# Nanobody substitutions against the NUDIX protein YjhB

The site on this target poses a mixed chemical problem. A greasy strand surface lies beside a polar loop, with acidic side chains along one edge and a few basic ones scattered between. A binder has to bury hydrophobic groups, satisfy the loop's hydrogen bonds and place each charge near its opposite. The target is ADP-ribose pyrophosphatase YjhB from Oscillospiraceae, a member of the NUDIX hydrolase family. The binder is a nanobody, numbered here sequentially along the chain.

Target sequence: MAQEKRILGAAVSIICGDDGRILLVKRCDCGKWGIPGGLMEYGETLEQTAVREAKEETGLDIAVDALCGVYSGFISRSTGNQPITASFIAHITGGELFCDHIETDELAWFGRDELPEIYSEQHKAMLHDFFDGARGVWR

Starting nanobody: QVQLQESGGGLVQAGGSLRLSCKASGIRLSKNDVTWYRQAPGKERELVALIYWDGDIDTVDSVKGRFTISRDNVQNTVYLEMNNLKPEDTAVYYCNADDQFYDAAYWGQGTQVTVSS

A model of the two together, with the target as the first chain:
Amino acid sequence: MAQEKRILGAAVSIICGDDGRILLVKRCDCGKWGIPGGLMEYGETLEQTAVREAKEETGLDIAVDALCGVYSGFISRSTGNQPITASFIAHITGGELFCDHIETDELAWFGRDELPEIYSEQHKAMLHDFFDGARGVWR
Amino acid sequence: QVQLQESGGGLVQAGGSLRLSCKASGIRLSKNDVTWYRQAPGKERELVALIYWDGDIDTVDSVKGRFTISRDNVQNTVYLEMNNLKPEDTAVYYCNADDQFYDAAYWGQGTQVTVSS
């Protein structure tokens, strides 16, 4: 009955503000922070996933500017699943910042030297690569 | 903080029906694989029914045709409709959510179902 281990598609968006800070979301379940994103749904591209999840989690409309990297070397501890995650760099095109209070407690802007506690090593690696100026990396 | 709260259990005569609910806060159940388990006194916890994050459903043979799992994304709630209940269905029923993106799993406290003959 248990699920077999799966390879999953996922996308996150590093949403950049005017001052070089990025938008992070605080998880209700652990109080730690992450990059907005989620699992790819059937029929979507990874860019569409990033845009949809950003809207759901932050209320913002975004446009993707570049691929920061693709990350496939992390295996879920709870499920054993292995996501292939695209990390996009994006800017705001509309919408209003909105915290859903269902899975997200707080939204906030952070610079490199202000990063809060990040919930996963994968997201830490993505942020490290972004602030180092990475484009099109793979890990 | 995440909370899964089961409800809808109780005492029912054989042949009767109950609807269990698992209401979540702090997570979206539509992004989780959600499983109903049950545990009768002196027995191991066993899987009953599962709804995957993408909406696919599995049920164990012993309850097929009698139990139906479903999800309401607006209410952030997963249900177990239990029909034609039998004394062997007597157990504490637990809701489990397994988050495929955030790599985390959650359990409720359980709700008692008692089926009298």

The structures were computed, not measured, and every effect described below rests on the interface score that a structure prediction model assigned.

In the starting model, CDR3 of the nanobody covered most of the site. Its Phe101 sat on the target's greasy patch (Val12, Leu39 and neighbors), while its Asp103 bonded to the loop at Ser76 to Ser78. In CDR1, the binder's Arg28 and Lys31 faced target acids, including Asp100 and Glu103.

## Y102V

What was modeled first was Y102V in CDR3, and it appeared to impair predicted binding to the target. In the parent sequence, Tyr102 lay against the target's Arg27 and Tyr119, and its backbone hydrogen-bonded to Arg27. Val102 could not be placed with confidence. The likely reason is size: valine has no aromatic ring to cover those two large side chains. Tyr102 was kept.

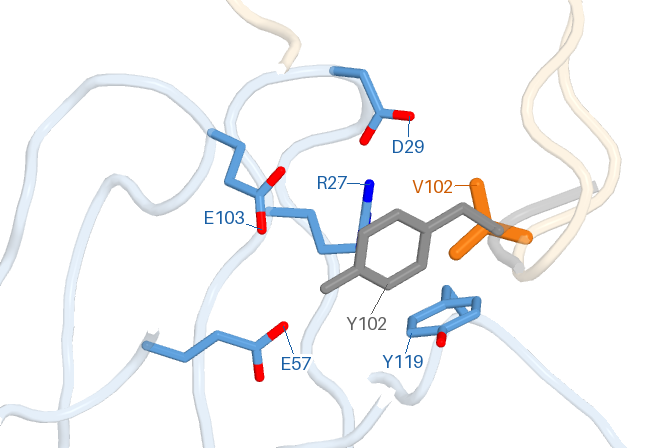
Y102V near target residues Arg27 and Tyr119, with the old side chain in gray, the new one in orange and the target in blue. In every panel, a dashed line is a polar contact in that particular model; the text follows the consensus of the predictions, so the two can differ.

## W53F/Q100T

The W53F/Q100T mutant's predicted grip on the target was far tighter than before. Trp53, in CDR2, had touched the target's Leu39; Phe53 touched both Leu8 and Leu39. In CDR3, Gln100 had reached Leu8, Leu39, Thr79 and Asn81. Thr100 kept contact with all four, hydrogen-bonding to Thr79 and Asn81, and added Ser76 and Pro83. A smaller side chain with both a methyl and a hydroxyl probably suits this half-greasy, half-polar spot, but the two substitutions were not separated, so neither can claim the gain. Both were carried forward into the parent sequence.

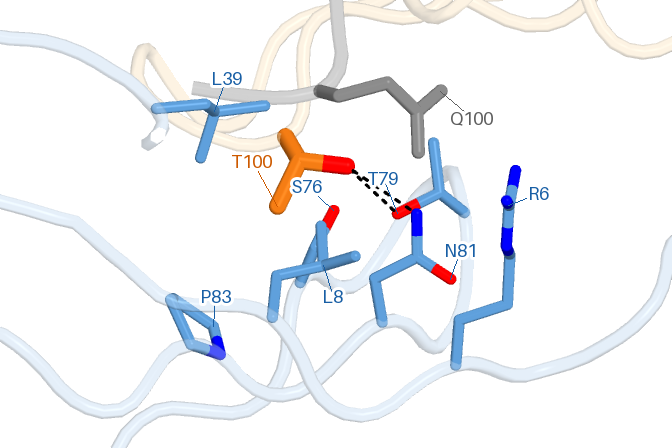
Q100T among target residues Leu8, Leu39, Thr79 and Asn81.

## L50H

Introduced into the new parent sequence, L50H in CDR2 produced essentially no net change in predicted binding. Leu50 had rested against the target's Gln3. His50 stayed there and added a hydrogen bond to it. Nearby, the binder's Thr35 gained a bond to Gln3, while Asp33 lost one and Tyr52 drew away from it. These shifts may simply have offset one another. Leu50 was retained.

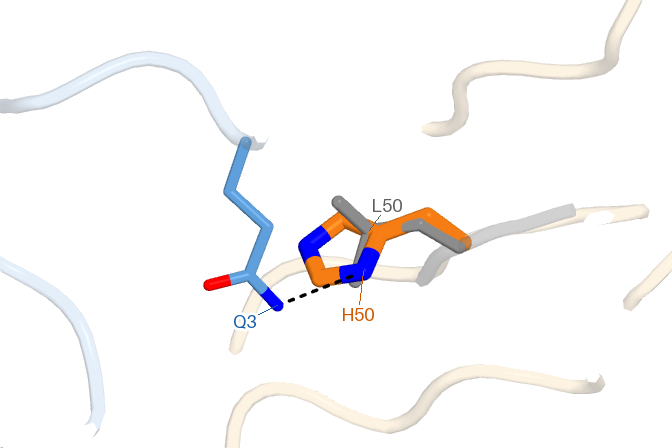
L50H beside target residue Gln3.

## F101G

Once F101G was in the sequence, predicted affinity was lower. In the parent sequence, the CDR3 ring of Phe101 covered the target's Val12, Gly37, Gly38, Leu39 and His123, and its backbone hydrogen-bonded to Tyr119. Gly101 kept only a marginal contact with Tyr119. Glycine has no side chain, so the greasy patch was probably left uncovered. Because this was a single substitution, the loss can be assigned to position 101. Phe101 stayed.

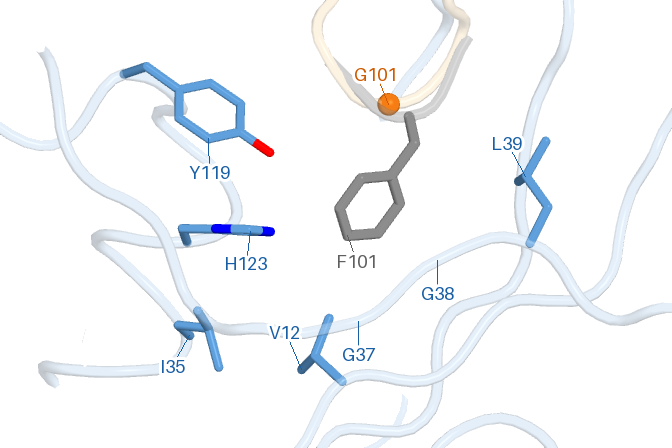
F101G over target residues Val12, Leu39 and His123.

## T100R

Shown next is the binder carrying T100R, which fell far short of the parent sequence in predicted binding. Thr100 had nestled among Leu8, Leu39, Ser76, Asn81 and Pro83 of the target. Arg100 kept Leu8 and Asn81 but lost the other three, along with the hydrogen bond to Thr79, and it came close to the target's Arg6. Two positive charges near each other, in a spot that had held a small side chain, plausibly account for the drop. Thr100 was kept.

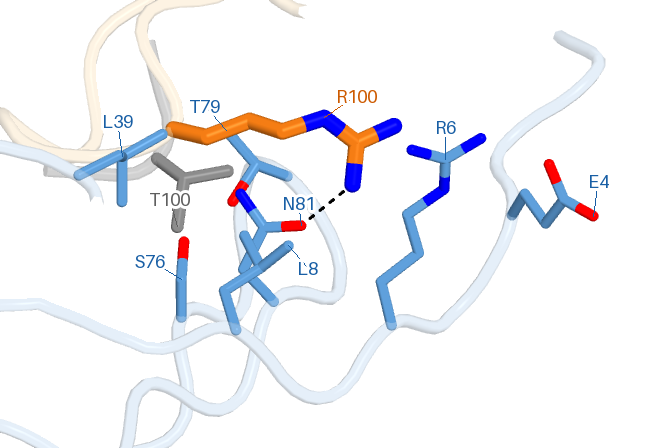
T100R near target residues Arg6, Leu8 and Asn81.

## D54P/F101T/D103S

What was modeled in this case was D54P/F101T/D103S, and it appeared to impair predicted binding severely. In CDR2, Asp54 had formed a salt bridge with the target's Arg6, which uncharged Pro54 could not replace. In CDR3, Thr101 touched only Leu39 of the greasy patch. Asp103 had made a salt bridge with Arg77 and bonded to Ser76; Ser103 kept a bond to the backbone of Arg77 but lost the charge. Asp33 of the binder picked up a new salt bridge with Arg6, evidently not enough to compensate. The three effects cannot be divided. None of these substitutions was carried forward.

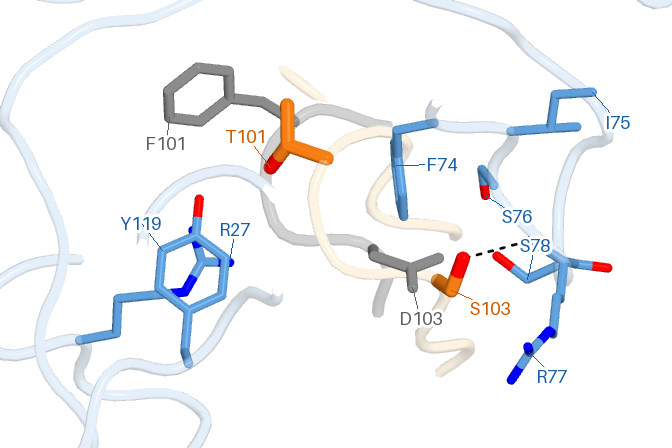
F101T and D103S near target residues Phe74, Ser76, Arg77 and Tyr119.

## I27K

The I27K mutant's predicted grip on the target was about as tight as before. Ile27, in CDR1, had only grazed Ile102 and Glu103 of the target. Lys27 formed a salt bridge with Glu103, as opposite charges would. Meanwhile the binder's Lys31 lost its packing against Glu103, and Tyr102 lost its contact with Tyr119, which may have cancelled the benefit. Ile27 remained.

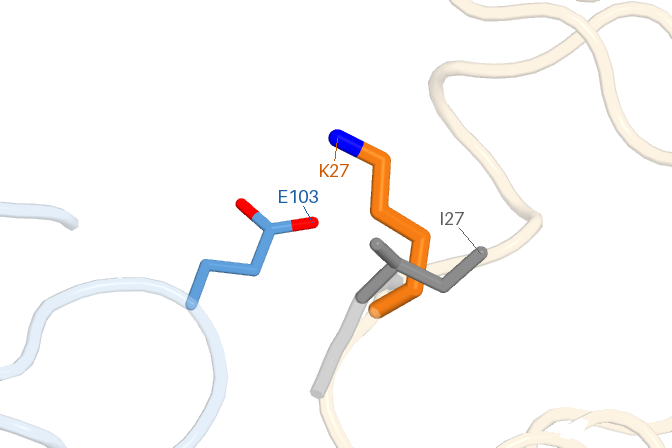
I27K facing target residue Glu103.

## F101Q/D103W

Introduced into the parent sequence, F101Q/D103W produced a large loss in predicted binding. Both sit in CDR3, where Phe101 had covered the greasy patch and Asp103 had engaged Phe74, Ser76 and Arg77 of the target. Neither Gln101 nor Trp103 settled into a reliable position. Glutamine is polar where the surface is greasy, and tryptophan lacks aspartate's negative charge, so both may have contributed. The pair was dropped.

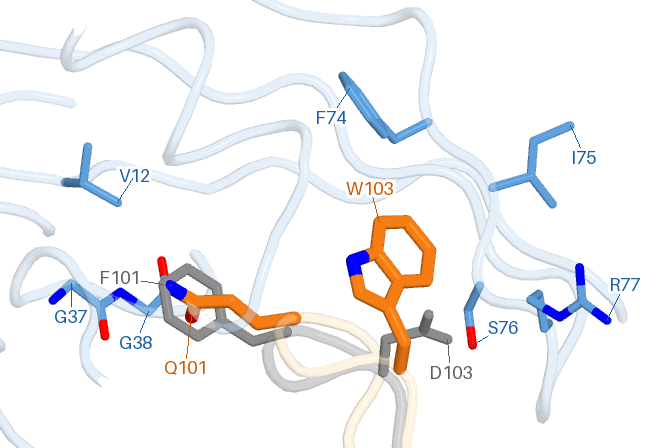
F101Q and D103W near target residues Val12, Phe74, Ser76 and Arg77.

## D56W

Once D56W was in the sequence, predicted affinity was more or less unchanged. Asp56, in CDR2, had formed a salt bridge with the target's Arg6, while Trp56 found no lasting partner. The loss of a charge pair without a penalty is perhaps explained by the binder's Asp54, which also paired with Arg6 in the parent sequence. Asp56 was retained.

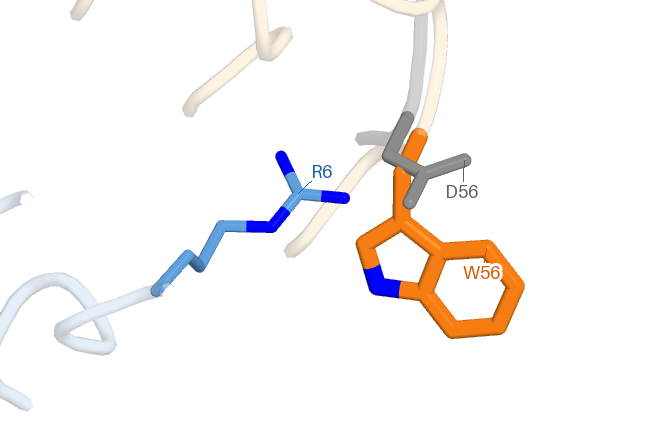
D56W near target residue Arg6.

## D58R

Shown next is the binder carrying D58R, which roughly matched the parent sequence in predicted binding. Asp58, at the end of CDR2, had leaned on the target's Met1. Arg58 made only a glancing contact with Glu4. Although the charges are opposite, the contact was probably too slight to matter. Asp58 stayed.

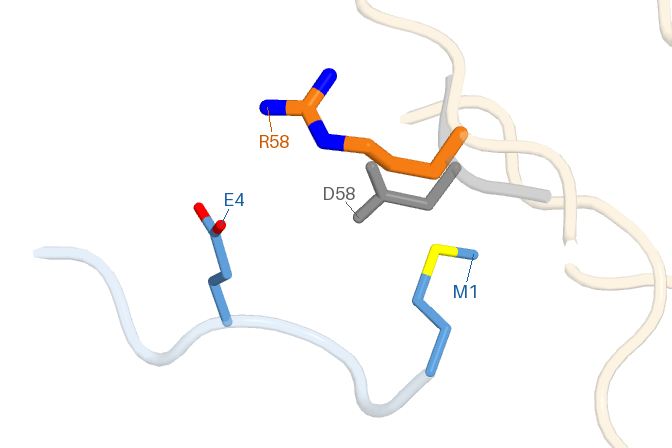
D58R near target residues Met1 and Glu4.

## G26K/D98A/Y106I

What was modeled here was G26K/D98A/Y106I, and it appeared to enhance predicted binding to the target. In CDR1, Gly26 had made only faint contacts; Lys26 hydrogen-bonded to the backbone of His101. In CDR3, Ala98 kept its contact with Ser78 but lost Thr79, and Ile106 gave up Tyr106's hydrogen bond to Asp29. The new lysine bond is the clearest local gain, yet the contacts do not show which substitution was responsible. All three joined the parent sequence.

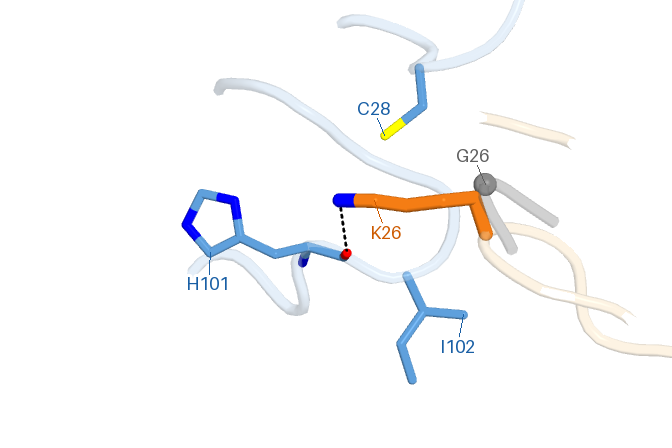
G26K near target residues Cys28, His101 and Ile102.

## S30R

The S30R mutant's predicted grip on the target was neither clearly tighter nor clearly looser than before. Ser30, in CDR1, had no steady contact. Arg30 formed salt bridges with the target's Glu41 and Glu56 but also came near its Arg52. Repulsion from that like charge may have offset the attraction. Ser30 was kept.

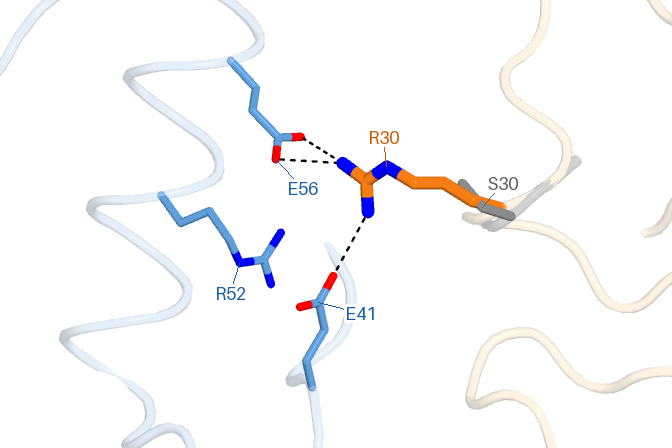
S30R among target residues Glu41, Arg52 and Glu56.

## Y52D/D103Y

Introduced into the parent sequence, Y52D/D103Y produced a large loss in predicted binding. Tyr52, in CDR2, had rested on Gln3 and Arg6 of the target and bonded to the backbone of Glu4. Asp103 had held the loop through several hydrogen bonds to Ser76, Arg77 and Ser78. Neither replacement could be placed with confidence. Tyrosine is bulkier than aspartate and uncharged, which may explain part of the damage, but the two changes were not tested apart. Both were rejected.

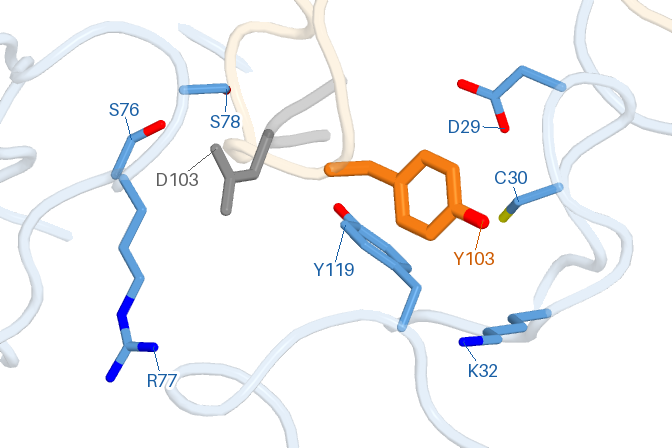
D103Y near target residues Ser76, Arg77 and Ser78.

## A104R

Once A104R was in the sequence, predicted affinity was higher. Ala104, in CDR3, had offered only a backbone hydrogen bond to the target's Ser78. Arg104 kept that bond and added salt bridges with Asp29 and Glu103. It also lay close to Arg27, and the binder's Lys31 lost its own salt bridge with Glu103. Pairing with two acids probably outweighed these costs. As a lone substitution, A104R can take the credit, and it was carried forward.

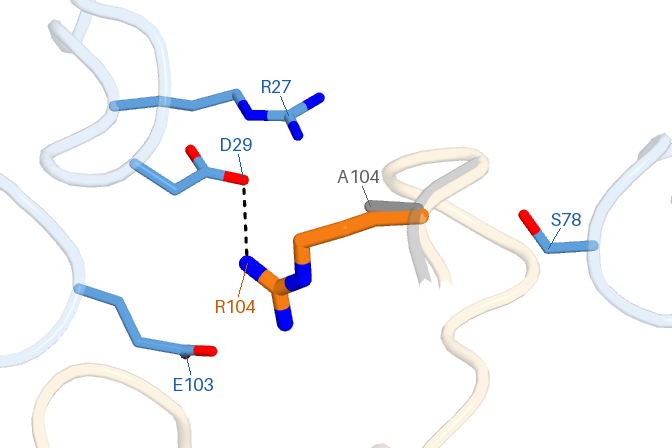
A104R near target residues Arg27, Asp29, Ser78 and Glu103.

## T59Q

Shown next is the binder carrying T59Q, which about matched the parent sequence in predicted binding. Thr59, in CDR2, had brushed against the target's Met1, and Gln59 did no more. A longer polar side chain gained nothing new beside this greasy residue. Thr59 stayed.

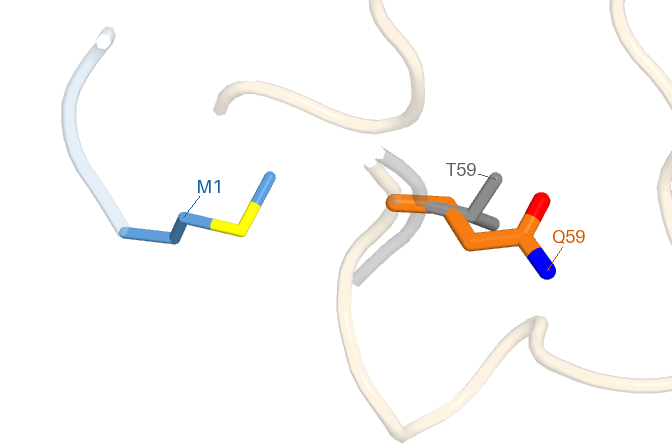
T59Q beside target residue Met1.

## Y52R

What was modeled last was Y52R in CDR2, and it appeared to leave predicted binding largely unaffected. Arg52 kept Tyr52's hydrogen bond to the backbone of Glu4 and its contact with Arg6 of the target, but lost Gln3. The retained contacts may have made up for placing two positive charges together. Tyr52 was retained.

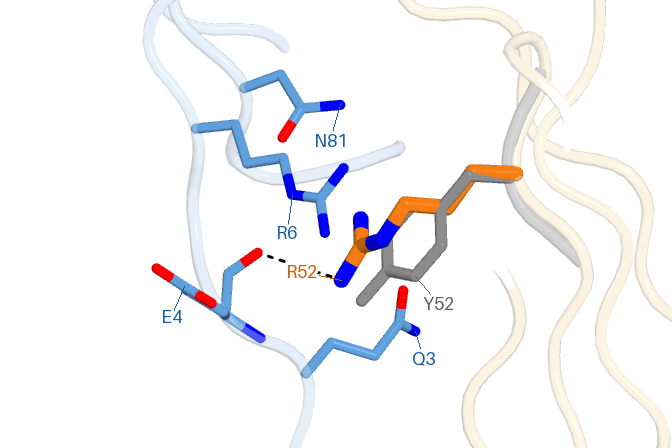
Y52R near target residues Gln3, Glu4 and Arg6.

## The final sequence

The best design overall was the A104R mutant, which combined W53F, Q100T, G26K, D98A, Y106I and A104R. Its predicted binding was far better than that of the starting nanobody.

Final nanobody: QVQLQESGGGLVQAGGSLRLSCKASKIRLSKNDVTWYRQAPGKERELVALIYFDGDIDTVDSVKGRFTISRDNVQNTVYLEMNNLKPEDTAVYYCNAADTFYDRAIWGQGTQVTVSS

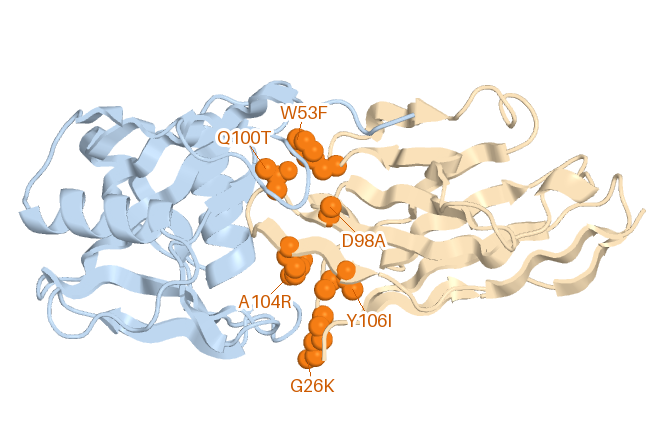
The whole final complex, with the target in pale blue, the binder in pale orange and side chains that differ from the start as orange spheres.

## What this target wants from a binder

The predictions favored a CDR3 that carries most of the interface. Position 101 needed a large aromatic side chain over Val12, Leu39 and His123: glycine alone was worse, and threonine and glutamine appeared only in mutants that did far worse. Position 102 favored tyrosine over valine beside Arg27 and Tyr119. Position 100 suited a small side chain that is both greasy and polar, and arginine there was strongly disfavored near Arg6.

Aspartate at 103 looked important for the Ser76 to Ser78 loop. Serine, tryptophan and tyrosine all coincided with large losses, though always alongside other substitutions. At 104, arginine was favored, facing Asp29 and Glu103.

CDR2 was more forgiving. Positions 50, 56, 58 and 59 tolerated the single changes tried, as did 52 with arginine. Phe53 was favored only as part of a pair, and the value of Asp54 opposite Arg6 remains unresolved. In CDR1, Lys26 arrived with a gain it shared with two other substitutions, while added positive charge at 27 or 30 brought salt bridges but no clear benefit.

The predictions therefore favor filling the greasy patch, keeping the loop's hydrogen bonds and placing positive charge by the acids but away from Arg6. A new salt bridge is worth little if it costs contacts elsewhere.